# Minibinder variants against an alphaproteobacterial ubiquitin-like domain

The target is a ubiquitin-like domain-containing protein from Alphaproteobacteria.

Target sequence: MTHIVFIAVQGHDRLVEVDLPENASIEIVHATVKATGIEIDQEFILFHDEDDEPIEWQGHKRPHRIKHGAKLHLARCRKIDVTIHYLEQTKHHSFAPGARVRRVKTWAVDHFKLAKRDAAEHVLQVCGGTDRPPTDTPLHKLVKHGHCELCFDLVPDIRVEG

Starting binder: NRSRRELRAAAETFVLAFADLEERGDATEEEYEGVRRVFAESAGPRLARKFADRVRLYVAAGINIRLDLESVMSGFDRILDE

Every structure and outcome here comes from computational prediction, with no affinity measured.

## The loop and helix 3

Trial 1 changes N to D at position 64, in a binder loop, and predicted affinity falls. N64 only grazes target D136, and the variant cannot be placed reliably on the target. A plausible cause is repulsion, since a neutral amide becomes a carboxylate beside another carboxylate. The starting sequence remains the working design.

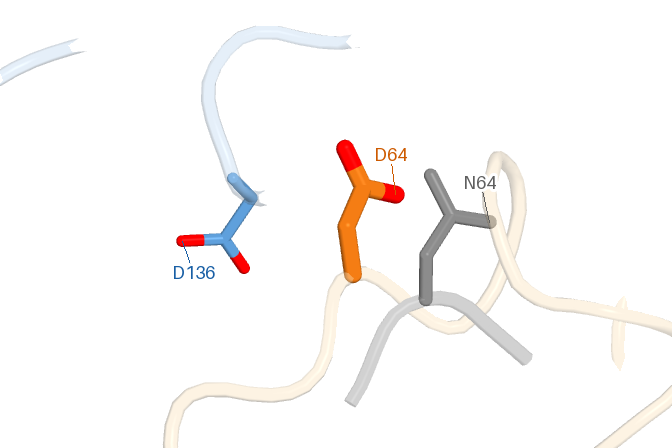
N to D at position 64 beside target D136, with the old side chain in gray, the new one in orange and the target in blue. Dashes in these pictures mark polar contacts in a single prediction; the discussion ignores those that don't recur across predictions.

In trial 2, R to N at position 54 weakens the modelled interaction. From helix 3, R54 rests against target I4 and forms a salt bridge with target E17. Asparagine is shorter and uncharged, so it probably does neither job well, though the variant's placement is too uncertain to confirm this. R54 stays.

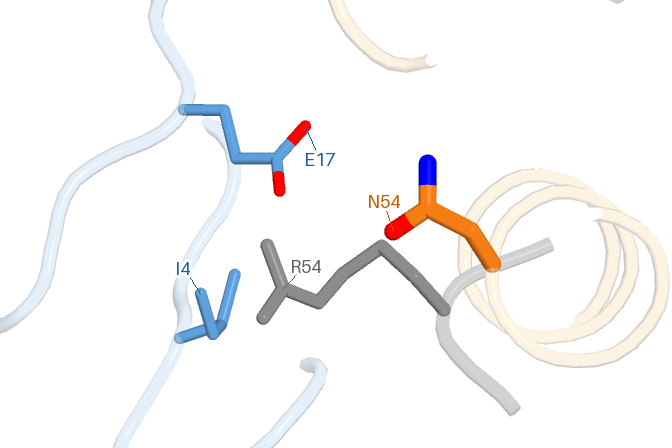
R to N at position 54, with target I4 and E17.

## Helices 3 and 4 around target F6, L15 and E17

Trial 3 pairs S to D at position 71 with R to Y at position 78, both in helix 4, and predicted affinity drops. In the working design, S71 hydrogen bonds to the backbone of target L15, while R78 lies against target E17 and pairs with its charge. No dependable binding geometry emerges for the variant. Tyrosine cannot supply that salt bridge, and aspartate may sit poorly so near the target backbone, but either change could be responsible. Neither is kept.

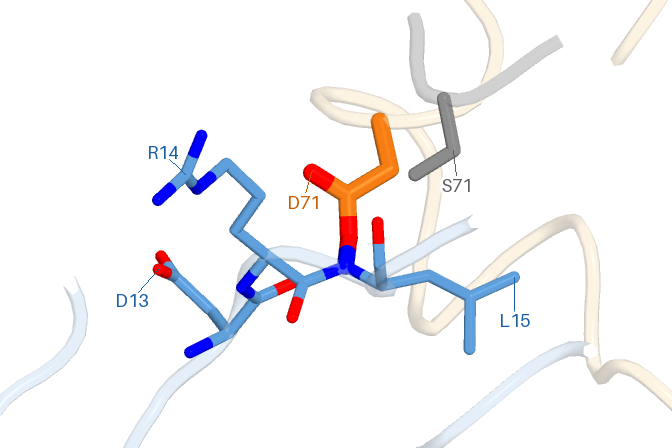
S to D at position 71, with target D13, R14 and L15.

Trial 4 combines Y to M at position 58 and A to Y at position 61, and the modelled interaction gets weaker. Both original helix 3 residues touch target F6, and Y58 also hydrogen bonds to target E17. The prediction does not settle on a clear arrangement for this variant. A large ring may not fit where alanine sits, though this trial cannot separate that from the change at 58. The working design is unchanged.

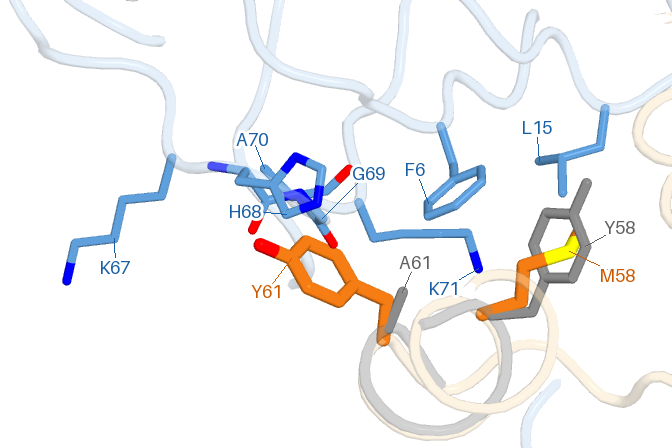
Y to M at position 58 and A to Y at position 61, overlaid on the earlier design's pose near target F6, L15, H68, G69 and K71.

With S to G at position 71 and G to S at position 75, trial 5 raises predicted affinity sharply. G71 gives up serine's backbone hydrogen bond and just brushes target L15. One helical turn along, S75 hydrogen bonds to target E17, which glycine hardly reached.

The neighbours adjust too. Binder R78 gains a hydrogen bond to the backbone of target E17, binder Y58 shifts its packing from target E17 to L15, and binder L67 leaves target P134. Removing one small side chain and adding another may let helix 4 seat better, but the credit belongs to the pair. Both changes enter the working design.

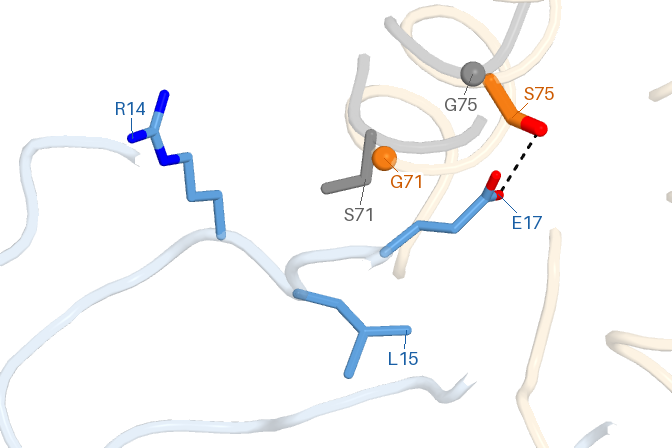
S to G at position 71 and G to S at position 75, with target R14, L15 and E17.

## Helix 4 beside target R14

Trial 6 changes S to D at position 74, and the modelled interaction gets stronger. S74 has no consistent partner, whereas D74 forms a salt bridge with target R14. Binder L67 also comes to rest against target D136. The gain likely comes from giving an idle position a charge that complements the nearby arginine. D74 is carried forward.

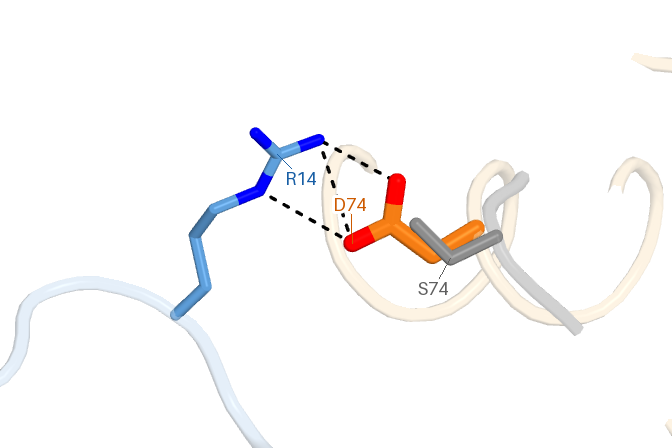
S to D at position 74, with target R14.

Trial 7, E to R at position 70, lowers predicted affinity. E70 lies along target R14 and forms a salt bridge with it. R70 still touches that arginine, but now two positive charges sit together, and binder L67 loses its contact with target D136. Repulsion is the simplest reading, and E70 stays.

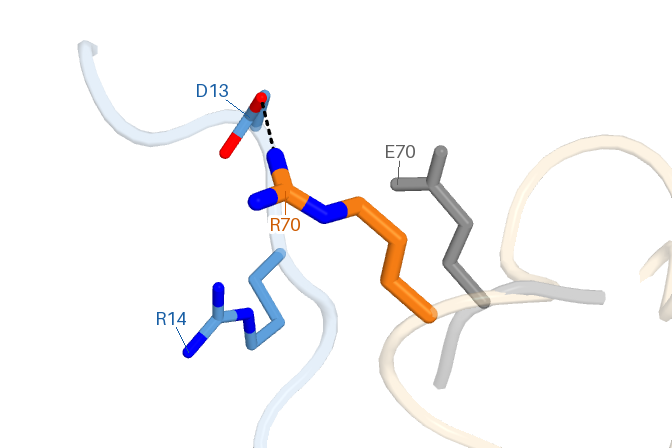
E to R at position 70, with target D13 and R14.

In trial 8, E to Q at position 70 leaves predicted affinity about the same. Glutamine keeps the packing against target R14 and replaces the salt bridge with a hydrogen bond. Together with trial 7, this suggests that a neutral polar partner is enough here, perhaps because binder D74 already offers the arginine a negative charge. The working design retains E70.

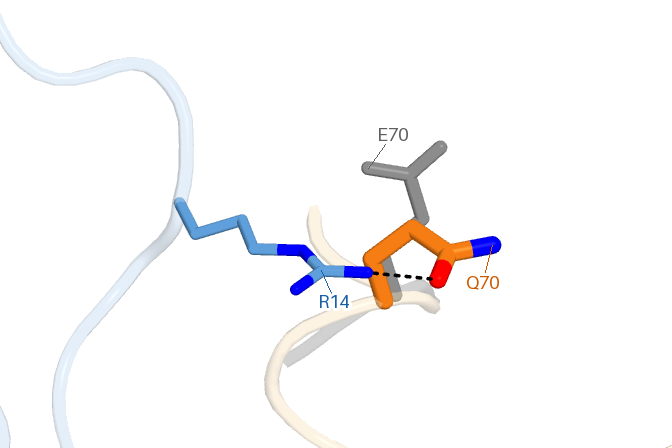
E to Q at position 70, with target R14.

## Around target F6, L15 and D136

Trial 9 makes two changes, Y to W at position 58 and N to Y at position 64, and the modelled interaction becomes much weaker. W58 preserves the contact with target F6 and the hydrogen bond to target E17, but leans on E17 in place of target L15. In the working design, N64 now sits against target D136 and hydrogen bonds to it, while Y64 finds no lasting contact.

The backbone hydrogen bond from binder G62 to target R100 also disappears, as does the packing of binder L67 against target D136 and binder D68 against target L15. The pattern suggests a disturbed loop, although the bulkier tryptophan could contribute. Both changes are dropped.

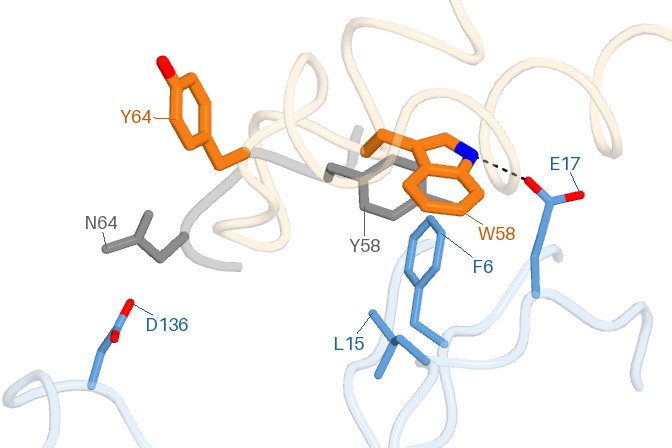
Y to W at position 58 and N to Y at position 64, with target F6, L15, E17 and D136.

Changing D to R at position 68 in trial 10 makes predicted affinity fall steeply. D68, in helix 4, sits against target L15, whereas R68 hydrogen bonds to the backbone of target D13. Meanwhile binder Y58 loses target L15, and the loop loses its hydrogen bonds from G62 to target R100 and from N64 to target D136. The longer, oppositely charged side chain seems to unsettle more than its new bond repays. D68 is kept.

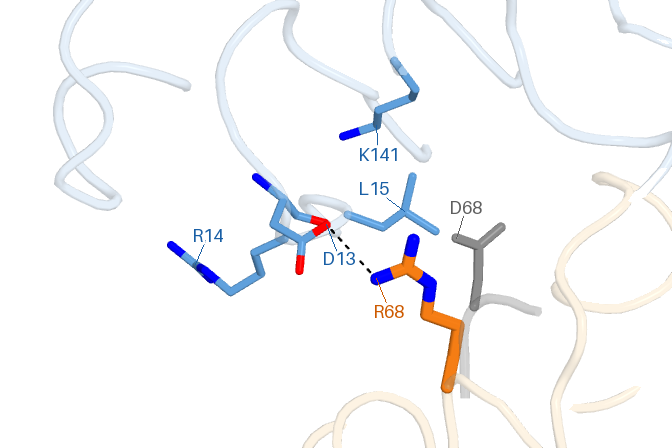
D to R at position 68, with target D13, R14, L15 and K141.

## Helix 3 against the target's strands

Trial 11 changes R to M at position 54, and the modelled interaction weakens. Methionine maintains the contact with target I4 but cannot form arginine's salt bridge with target E17. Since both uncharged replacements, asparagine and methionine, fare worse, the positive charge probably matters here. R54 remains.

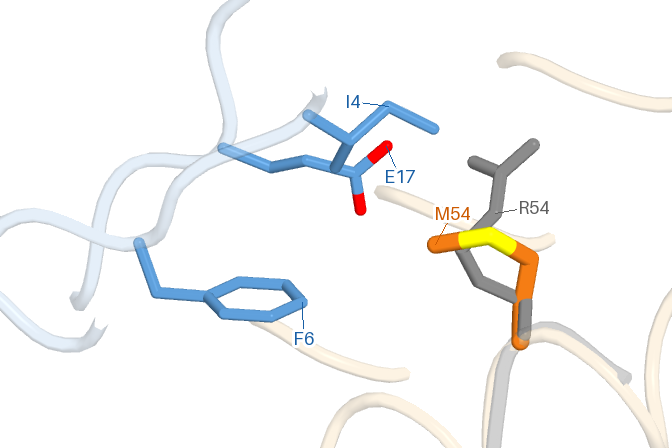
R to M at position 54, with target I4, F6 and E17.

In trial 12, the change is Y to M at position 58, and predicted affinity rises. M58 still rests on target F6, but tyrosine's contact with target L15 and hydrogen bond to target E17 are gone, and binder A61 no longer packs against target F6. These losses do not explain the gain, though a flexible hydrophobic chain may simply fit the ring better. M58 joins the working design.

This result also makes tyrosine at 61 the likelier problem in trial 4, with the caveat that helix 4 differs between the two backgrounds.

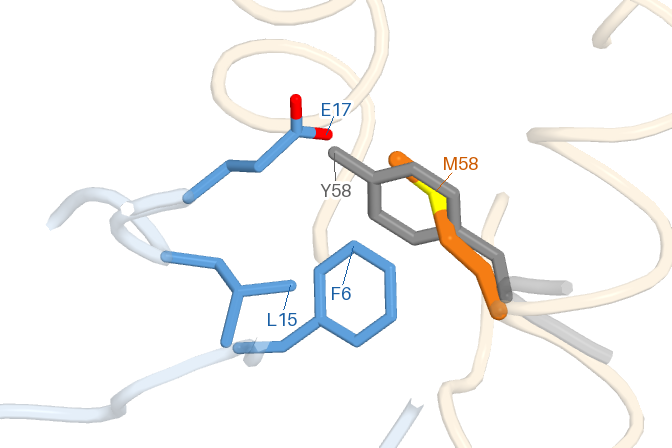
Y to M at position 58, with target F6, L15 and E17.

## Helix 4, helix 1 and the loop

Trial 13 brings together D to Y at position 68 and S to H at position 75, and predicted affinity falls a long way. In the working design, D68 touches target L15 and has a salt bridge with target K141. Y68 trades that charge pair for packing against target A8, L15, P138 and K141, while H75 hydrogen bonds to target E17 as serine does.

Binder A61 and L67 pick up contacts with target F6 and K141, respectively. However, binder R54 comes off target I4, G62 loses its bond to target R100, and E70 loses its salt bridge with target R14. The added bulk may buy packing at the expense of well-placed polar contacts, though neither change is isolated. Both are discarded.

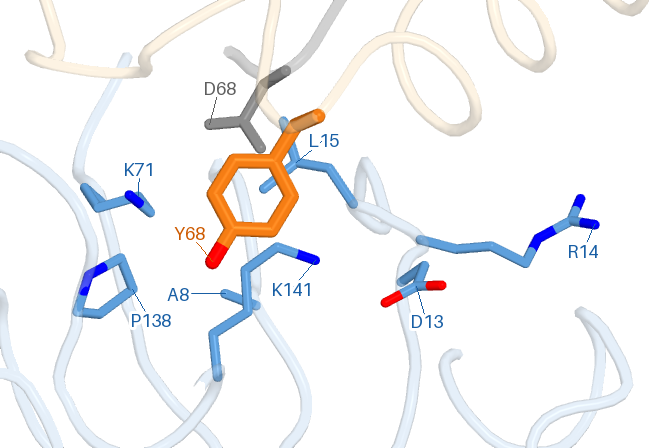
D to Y at position 68, with target residues including A8, L15, P138 and K141.

Trial 14, R to E at position 5, leaves the modelled interaction essentially unchanged. This position is in helix 1, and neither side chain makes a persistent contact with the target, which probably explains why even a charge reversal is tolerated. R5 stays.

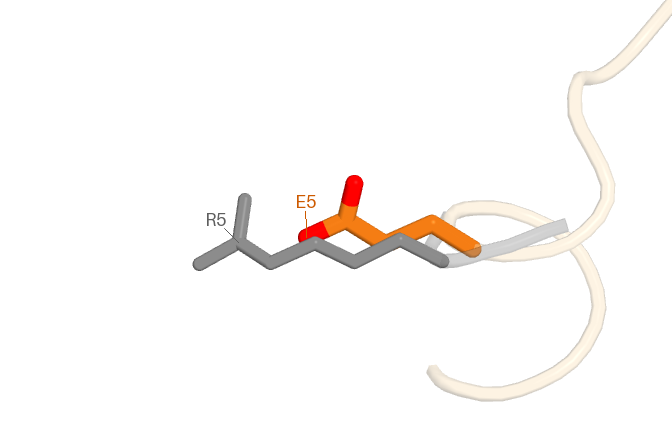
R to E at position 5, with no target residue near enough to show.

Trial 15 combines N to K at position 64 with G to N at position 71, and the modelled interaction gets far weaker. K64 touches target D136, but it loses asparagine's hydrogen bond and forms no salt bridge despite the opposite charges. N71 presses on target L15, which glycine only skims, and binder A61 regains target F6.

Against that, binder G62 loses its bond to target R100, I63 parts from target K71, and D68 parts from target L15. Lysine may distort the loop, asparagine may push helix 4 outward, or both may happen. Neither change is adopted.

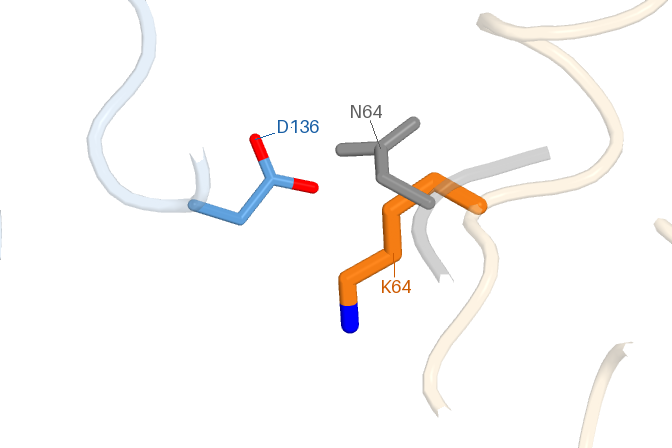
N to K at position 64, with target D136.

## The whole interface

The best design overall is the one from trial 12, with a predicted affinity far above that of the start and a confidently modelled interface. It carries Y to M at position 58, S to G at position 71, S to D at position 74 and G to S at position 75.

Final binder: NRSRRELRAAAETFVLAFADLEERGDATEEEYEGVRRVFAESAGPRLARKFADRVRLMVAAGINIRLDLEGVMDSFDRILDE

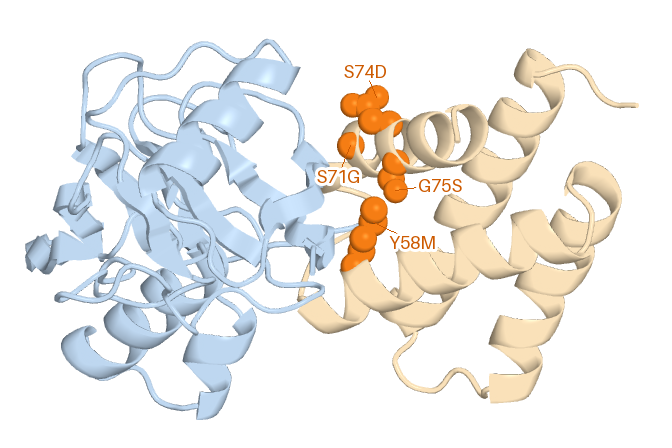
The final complex, with the target in pale blue, the binder in pale orange and side chains that differ from the start as orange spheres.

The predictions favor a compact hydrophobic patch over target F6, formed by binder L57, M58 and I63, with methionine preferred to tyrosine at 58. Beside it, they favor surrounding target E17 with polar partners: an arginine at 54 that also covers target I4, a serine at 75 (supported together with glycine at 71), and an arginine at 78 that also pairs with target D19. Target R14 is best served by an acid at 74 and either glutamate or glutamine at 70.

Around the loop, the preferred residues are N64, hydrogen bonded to target D136, and D68 on helix 4, which meets target L15 and K141. The backbone bond from binder G62 to target R100 looks worth protecting, since it vanishes in every variant with a large predicted loss.

The predictions argue against an uncharged residue at 54, an acid at 64 and arginine at 68 or 70. Larger side chains at 61, 64, 71 and 75, along with tryptophan at 58 and tyrosine at 68 or 78, also look unfavorable, although that evidence comes only from paired changes.